The target was a CHY-type domain-containing protein: MQEAREIRGLDLDREGRCRHYHLPVDVLALYCATCQAYYACYQCHAALADHDFTLIQKDQKGALLCGVCRTSFDQETYRALGHCPRCQAAFNPACQRHAGLYFASEKEKNHNGGVRFNER

The starting antibody Fv, with its heavy chain (HC) and light chain (LC) each numbered sequentially: VH: QVQLQQSGPRLVRPSQTLSLTCAISGDSIKSRFTFWSWIRQSPSRGLEWLGRTNIDDKWYNDYAVSVKSRITVNPDTSRNQFTLQLNSVTPEDTALYYCARIRFIRSEGGTEYFDYWGQGTLVTVSS VL: QSALTQPASVSGSPGQSITISCTGTSSDIAYMNSFNWYQQHPDKAPKVLLYEVSKRASGVSSRFSGSKSGNTASLTISGLQAEDQADYHCSSEFLEEPIVFGGGTKLTVL

In silico complex, binder last:
């Protein structure tokens, strides 16, 4: 039996709206790899965690969670759609404008021009 | 110390393009979590945010609805500056123009206010 | 025309408290605590006083406080001083635009 993915935050409703973001469209949660948990917003993370929100890497899978249907998806899908890929729930457009607060910048290329030893 | 230094013509004829430059010292235009904005002020409309640029995985722009069809904000990384271009100006575009920075401080829950402003440039649009 | 409504002017005497309001609509405001307040003296650029409704920027006196009820943010200045005579602007993030300013309020200290 697989448990529903939980969202952390302050004053949460059942769809992941929090104290800071509480409009109908505020149903997107973000994964902090250090906490190994989803948060309703980066301000909820700042209030509840003892570290800065760990930036989501380009290749990190399932870093976004829809609060309506609890489906996880990637930042590439989020940036392209602005809504849940499964249930079509709309997300707050301010979240996309703030994407740089959640996502790491362009990933550095691999080093030294050769094949990395650990890529076997 | 961050400083924003504005330059550009102070008089523009109707139908022409208003062009202003904001040079940045004490910071990089490529700084993460940073938005570089243009704002104007007039007696009739008060403060009015016009548009911004920021870098993430690429350069992004956001523009105010009222000017979206006429505005371009461009970063210039080699000169550490950004520009405003406002096309097809009318006398209603007469205003005091500012550039300004927002830096998000993640440890404070993401501050979202203009912390540094340019000195202002009064641009008059008339024949 | 601003979608954030402020009174055009307010006045007070030294030592009094005054409050400046800033009202938007719930369908426009992008999130609950997006209200900021700026002070602007003549011929100067605005300077931030409060962000996220009630948080004071570095170096801002505790005489400046902020609150929100529904879609109305309020800036309160206690112990009013002559140097507080300035224009005061609120701002917020809207669903359609990242930054919207109010029309501004001129505070006169009598």
């Amino acid at each position: 039996m697989q448990e529903a993915r939980e969202i952390r935050g302050l004053d949460l409703d059942r769809e992941g709206r929090c104290r800071h973001y509480h409009l109908p469209v505020d149903v997107l949660a973000l994964y902090c790899a250090t906490c190994q948990a989803y948060y309703a917003c980066y301000q909820c993370h700042a209030a509840l965690a003892d570290h800065d929100f760990t930036l989501i890497q380009k290749d990190q899978k399932g870093a976004l969670l829809c609060g309506v249907c609890r489906t996880s998806f990637d930042q590439e899908t989020y940036r392209a759609l602005g809504h849940c890929p499964r249930c079509q729930a709309a997300f707050n457009p301010a979240c996309q404008r703030h994407a740089g607060l959640y996502f790491a910048s362009e990933k550095e290329k691999n080093h030294n021009g050769g094949v990395r030893f650990n890529e076997r | 110390q961050v400083q924003l230094q504005q330059s550009g013509p102070r008089l523009v004829r109707p139908s022409q393009t208003l062009s202003l430059t904001c040079a940045i010292s004490g910071d990089s235009i490529k700084s993460r979590f940073t938005f570089w904005s243009w704002i104007r002020q007039s007696p009739s409309r008060g403060l009015e945010w016009l548009g911004r640029t920021n870098i993430d995985d690429k350069w992004y722009n956001d523009y105010a609805v009222s000017v979206k069809s006429r505005i371009t904000v461009n970063p210039d990384t080699s000169r550490n500056q950004f520009t405003l271009q406002l096309n097809s100006v009318t006398p209603e575009d007469t205003a005091l123009y500012y550039c300004a920075r927002i830096r998000f401080i993640r440890s404070e829950g993401g501050t979202e206010y203009f912390d540094y402003w340019g000195q202002g440039t009064l641009v008059t649009v008339s024949s | 025309q601003s979608a954030l409504t402020q009174p055009a002017s307010v006045s007070g005497s030294p030592g009094q408290s005054i409050t400046i309001s800033c009202t938007g609509t719930s369908s426009d405001i992008a999130y609950m605590n997006s209200f900021n307040w700026y002070q602007q003296h003549p011929d100067k650029a605005p300077k931030v006083l409060l962000y996220e409704v009630s948080k004071r920027a570095s170096g801002v006196s505790s005489r400046f406080s902020g609150s929100k009820s529904g879609n109305t943010a309020s800036l309160t200045i206690s112990g009013l001083q002559a140097e507080d005579q300035a224009d005061y602007h609120c701002s917020s993030e809207f669903l359609e635009e990242p930054i919207v300013f109010g029309g501004g309020t001129k505070l006169t200290v009598l």

All structures and changes in binding described here were predicted by computer, not measured.

The first mutant paired HC Phe33→Ile with LC Glu93→Gln and was expected to be a weaker binder than the starting design. HC Phe33 had rested against target Gly100, while LC Glu93 had formed a salt bridge with target Arg97 and a hydrogen bond to target His98. The mutant could not be placed reliably on the target, so its contacts were unknown. Glutamine has glutamate's shape without its charge, which made a lost salt bridge one plausible cause.

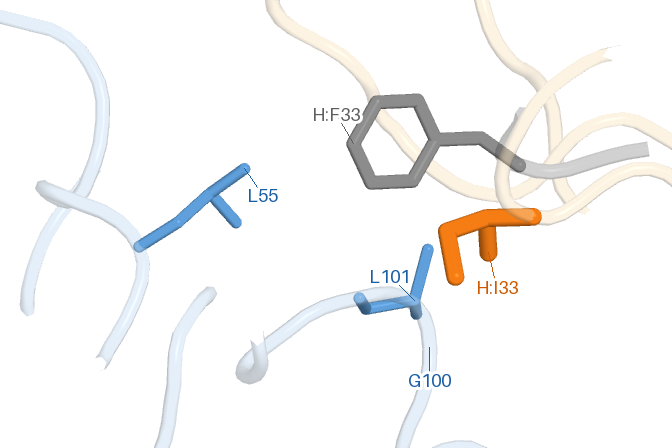
HC Phe33→Ile overlaid on the earlier pose near target Leu55, Gly100 and Leu101, with the old side chain gray, the new one orange and the target blue. Throughout, dashed lines are the polar contacts of just the one model drawn; the text counts only contacts that most of the models share.

HC Phe104→Met with LC Glu93→Asp also gave a weaker predicted binder than the start. HC Phe104, in CDR-H3, had packed against target Leu101, and no dependable model showed what replaced that contact. Aspartate kept the negative charge but, being one carbon shorter, may have struggled to reach target Arg97 and His98. The flexible methionine could have contributed too.

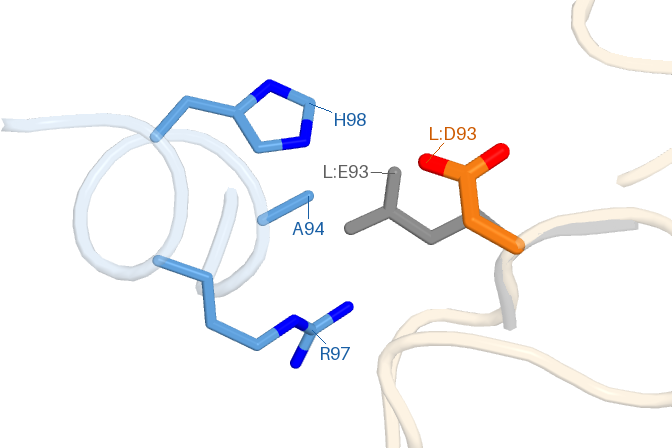
LC Glu93→Asp overlaid on the earlier pose beside target Ala94, Arg97 and His98.

On its own, HC Gly109→Asp was expected to weaken binding. The glycine had only grazed target Tyr42, Gln43 and Ala46, and the aspartate's placement was uncertain. This part of CDR-H3 may have needed glycine's backbone freedom, or lacked room for a side chain.

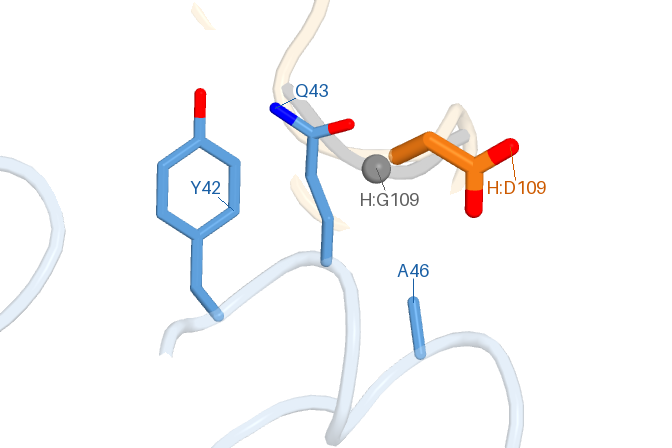
HC Gly109→Asp superimposed on the earlier pose near target Tyr42, Gln43 and Ala46.

Combining HC Phe104→Ser with LC Glu93→Phe produced a much weaker predicted binder. No clear bound arrangement emerged, but chemistry suggested two problems. Small, polar serine offered little to target Leu101, and phenylalanine could supply neither the salt bridge to target Arg97 nor the hydrogen bond to His98.

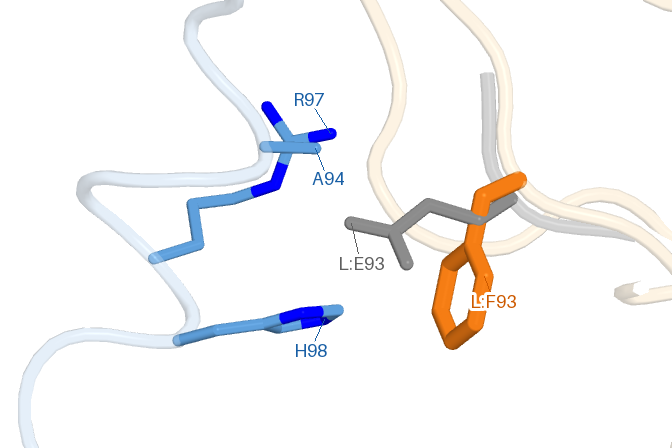
LC Glu93→Phe laid over the earlier pose, with target Ala94, Arg97 and His98.

With HC Phe104→Leu and LC Met32→Gly, predicted binding stayed about the same, and the start remained the best design so far. Leucine packed against target Leu101 as phenylalanine had, suggesting that an aromatic ring was not essential there. LC Met32 had leaned on target His20 and shared a backbone hydrogen bond with it, whereas glycine made no lasting contact. That loss may have been minor, or offset by new packing between LC Glu93 and target His98.

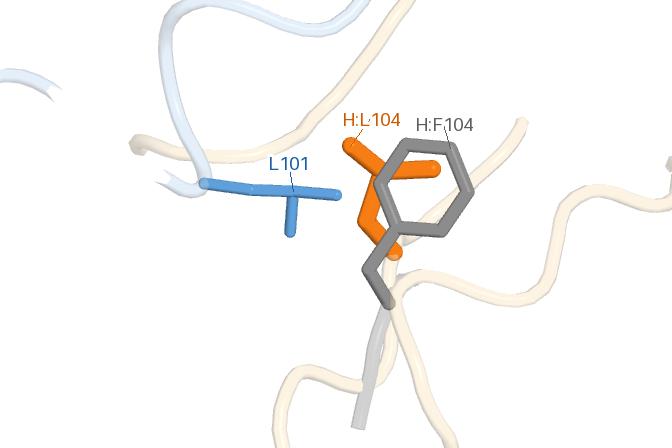
HC Phe104→Leu next to target Leu101.

The mutant carrying HC Phe35→Tyr and HC Ser107→Gly was expected to be a far weaker binder. HC Phe35 had only brushed target Arg97, and HC Ser107 had been just as marginal at target Asp52. Such light contacts did not explain so large a drop, and the mutant gave no trustworthy structure to inspect.

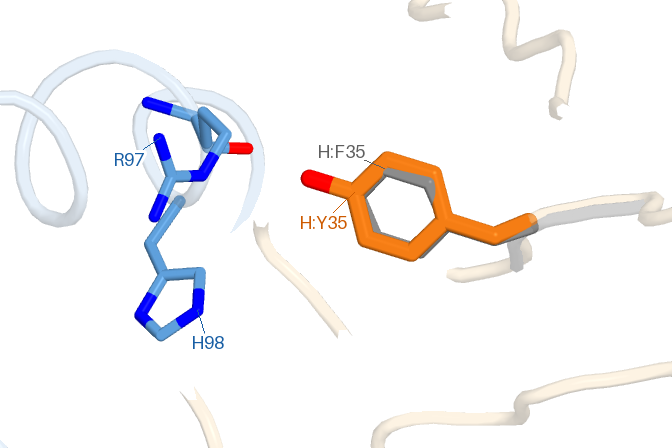
HC Phe35→Tyr overlaid on the earlier pose near target Arg97 and His98.

HC Arg52→Leu and HC Asp57→Lys, both in CDR-H2, together lowered predicted binding. HC Arg52 had sat close to the like-charged target Arg97, so removing it could have eased a repulsion. HC Asp57, however, had formed a salt bridge with target Arg79, and lysine reversed its charge. That cost may have outweighed any relief, though the new contacts could not be established.

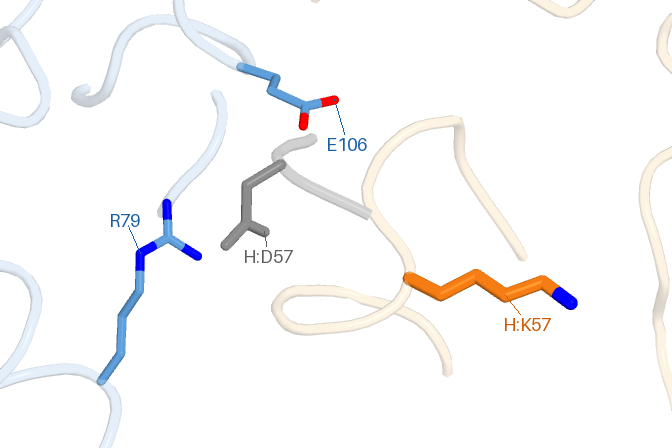
HC Asp57→Lys superimposed on the earlier pose, with target Arg79 and Glu106.

Next came HC Asp56→Ala with HC Gly109→Leu, expected to be a weaker binder than the start. Alanine removed another acid that had paired with target Arg79, and leucine added bulk where glycine had skimmed target Tyr42, Gln43 and Ala46. The binding geometry was uncertain, and either mutation could have been responsible.

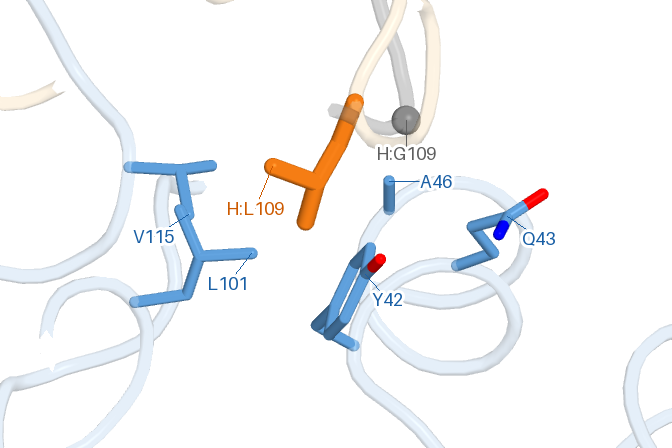
HC Gly109→Leu among target Tyr42, Gln43, Ala46, Leu101 and Val115.

The single mutation HC Gly110→Pro was expected to make a much stronger binder, and this became the best design so far. Glycine had made only glancing contact with target Tyr42, whereas proline packed against target His98 and Leu101, both in a helix. The binder also shifted: HC Arg32 gained a hydrogen bond to target Ser105, HC Arg106 gained one to the backbone of target Gly100, and HC Asp57 settled against target Arg79. Proline's ring probably supplied a compact nonpolar surface while stiffening CDR-H3 in a shape that suited the site.

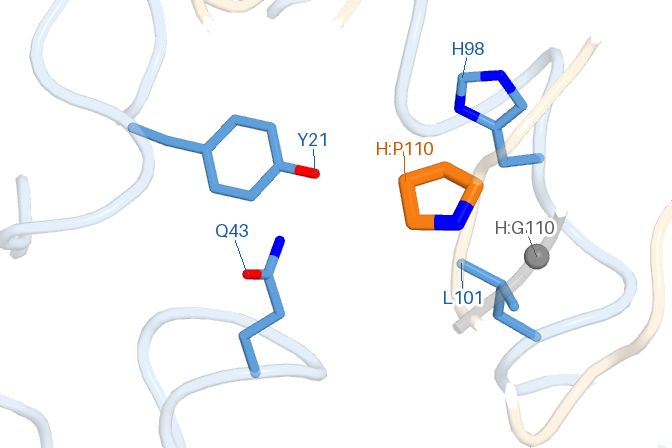
HC Gly110→Pro with target Tyr21, Gln43, His98 and Leu101, the old binder laid onto the new pose.

Added to the proline design, HC Arg32→Ile and LC Glu93→Val gave a weaker predicted binder. HC Arg32 had hydrogen-bonded to target Ser105 and formed a salt bridge with Glu108; isoleucine simply lay against target Glu108 and Phe117. Valine lost the glutamate's bonds to target Arg97 and His98 and scarcely reached Ala94 and Arg97. New hydrogen bonds elsewhere, from HC Gly109 to target Tyr42 and from LC Tyr31 to target Ala94, apparently did not make up for the lost charge pairs.

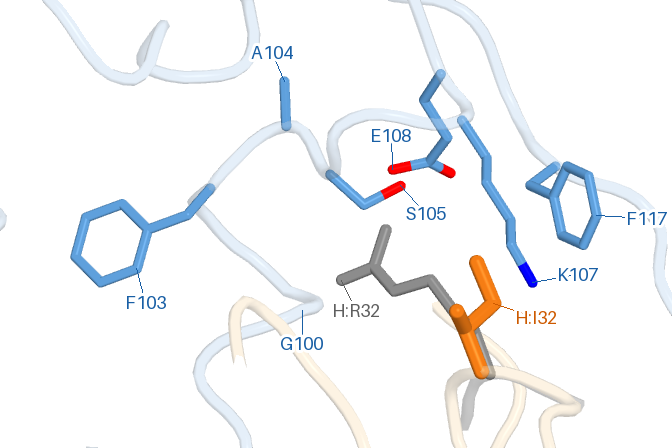
HC Arg32→Ile near target Gly100, Ser105, Glu108 and Phe117.

Predicted binding also fell with LC Ala30→Val and LC Met32→Pro. LC Ala30 had made a backbone hydrogen bond to target Asn92, which gave way to valine packing against target Leu23, Asn92 and Ala94. LC Met32 had no stable contact in this background, and proline only grazed target His20. LC Glu93 also lost its packing against target Ala94, so the extra bulk may have disturbed a useful fit.

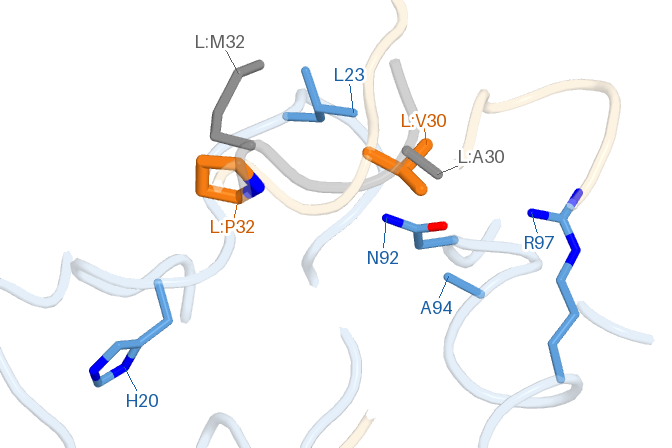
LC Ala30→Val and LC Met32→Pro with target His20, Leu23, Asn92, Ala94 and Arg97.

HC Phe35→Trp plus LC Leu95→Trp was expected to be a much weaker binder than the best design so far. Both original residues had bordered target Arg97, the phenylalanine lightly and the leucine through a backbone hydrogen bond. Two large rings may have crowded that arginine, although there was no reliable model of the complex to confirm it.

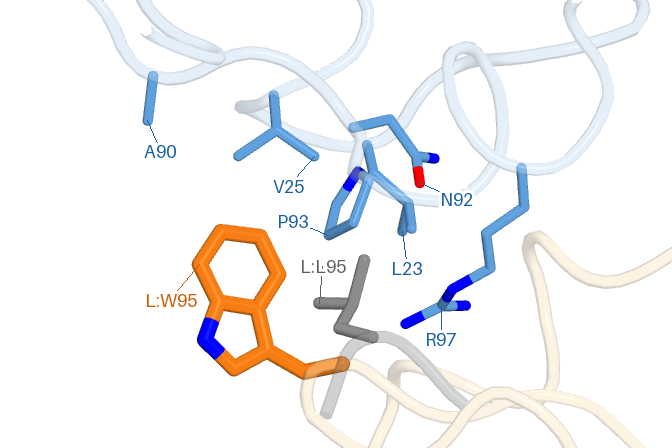
LC Leu95→Trp laid over the earlier pose near target Leu23, Val25, Pro93 and Arg97.

HC Tyr60→Leu with HC Phe104→Leu yielded a stronger predicted binder, and both mutations were carried forward. HC position 60 traded a hydrogen bond to target Arg79 for packing against Gln96, while HC Leu104 touched target Gly100 as well as Leu101. HC Trp59 gained packing against target Tyr78 and Arg79 and a backbone hydrogen bond to Gln96. HC Arg52 no longer sat close to target Arg97, though HC Asp56 lost its salt bridge to target Arg79 and HC Asp57 its packing there. Better packing and less repulsion could explain the gain, but neither leucine was tested alone.

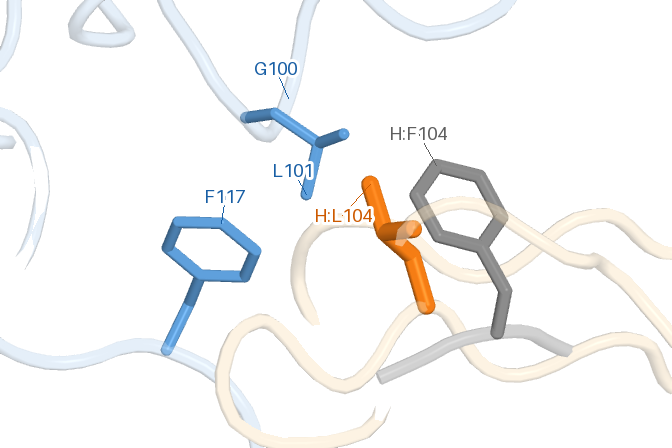
HC Phe104→Leu beside target Gly100, Leu101 and Phe117.

On that new background, HC Glu112→Asp and LC Glu93→Tyr were expected to weaken binding greatly. HC Glu112 had been at the fringe of target Arg97 and His98, whereas LC Glu93 had bonded to both and packed against target Ala94 and His98. The mutant's contacts could not be resolved, but replacing that well-connected acid with a bulky neutral ring seemed the likelier cause.

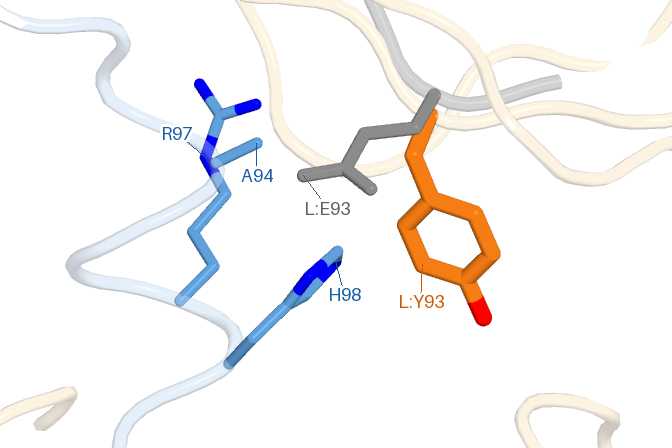
LC Glu93→Tyr overlaid on the earlier pose beside target Ala94, Arg97 and His98.

HC Ser107→Tyr alone made a far weaker predicted binder. Serine had hardly touched target Glu119, while tyrosine packed against target Asp52 and hydrogen-bonded to it. Meanwhile, HC Leu104 lost its contact with target Gly100. Accommodating the ring may have distorted CDR-H3, but the contacts did not account for the size of the loss.

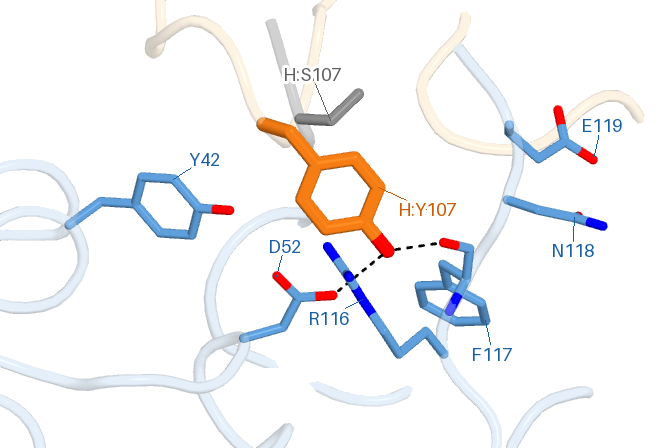
HC Ser107→Tyr near target Tyr42, Asp52, Phe117 and Glu119.

The mutant with HC Phe33→Leu and HC Ile55→Tyr was expected to be a stronger binder and became the best design so far. HC Phe33 had rested on target Gly100 and Phe117, and leucine sat against Gly100 and Leu101 instead. HC position 55 had no consistent target contact before or after. The binder shifted, so that HC Arg32 hydrogen-bonded to the backbone of target Gly100, HC Asp56 regained its salt bridge with target Arg79, and HC Asp57 switched from that arginine to target Lys58. HC Trp59 lost its packing against target Tyr78 and Arg79. Leucine may have fitted the helix more snugly, but an indirect effect of the tyrosine could not be excluded.

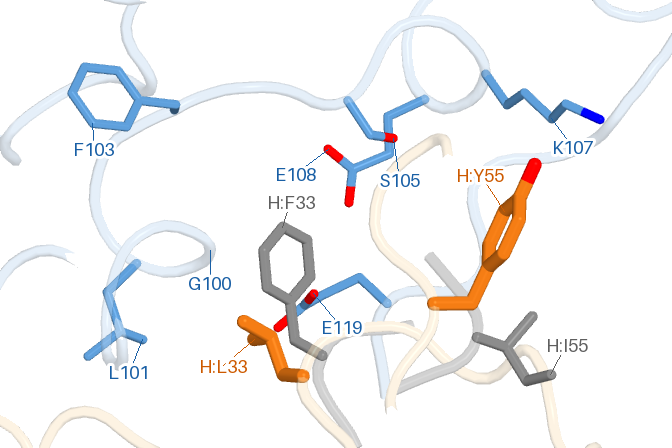
HC Phe33→Leu and HC Ile55→Tyr with target residues including Gly100, Leu101, Ser105 and Glu108.

The best design overall carried HC Phe33→Leu, Ile55→Tyr, Tyr60→Leu, Phe104→Leu and Gly110→Pro, and was expected to be a much stronger binder than the start: VH: QVQLQQSGPRLVRPSQTLSLTCAISGDSIKSRLTFWSWIRQSPSRGLEWLGRTNYDDKWLNDYAVSVKSRITVNPDTSRNQFTLQLNSVTPEDTALYYCARIRLIRSEGPTEYFDYWGQGTLVTVSS VL: QSALTQPASVSGSPGQSITISCTGTSSDIAYMNSFNWYQQHPDKAPKVLLYEVSKRASGVSSRFSGSKSGNTASLTISGLQAEDQADYHCSSEFLEEPIVFGGGTKLTVL

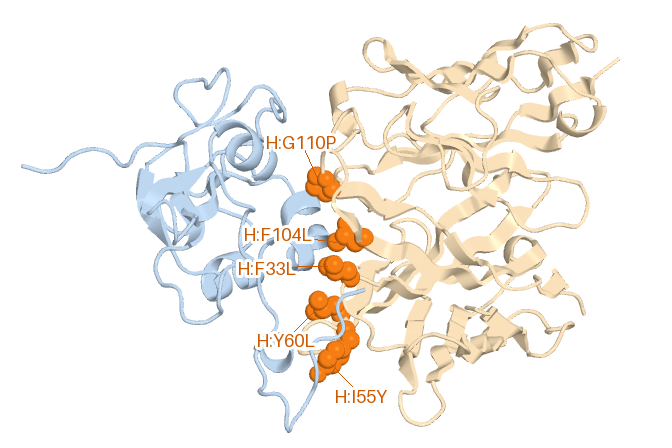
The whole final complex, with the target pale blue, the binder pale orange and side chains that differ from the start as orange spheres.

For this target, the predictions favored compact nonpolar side chains against the helical patch at His98, Gly100 and Leu101. Proline at HC 110 had the clearest support, while the leucines at HC 33 and 104 each arrived with another mutation. Around that patch, the predictions favored complementary charges: LC Glu93 and HC Asp62 with target Arg97, HC Arg32 with target Glu108, HC Asp56 with target Arg79, and HC Asp57 with target Lys58. Backbone hydrogen bonds added to the fit, from LC Phe94 and Leu95 to target Arg97, LC Ala30 to target Asn92, and HC Gly109 to target Tyr42.

The predictions also favored keeping glutamate at LC 93, since every mutant that replaced it fared worse, although each carried a second mutation. They argued against replacing glycine at HC 109 or serine at HC 107 and, less directly, against larger rings at HC 35 and LC 95 near target Arg97. A residue that made little contact with the target was not necessarily free to change.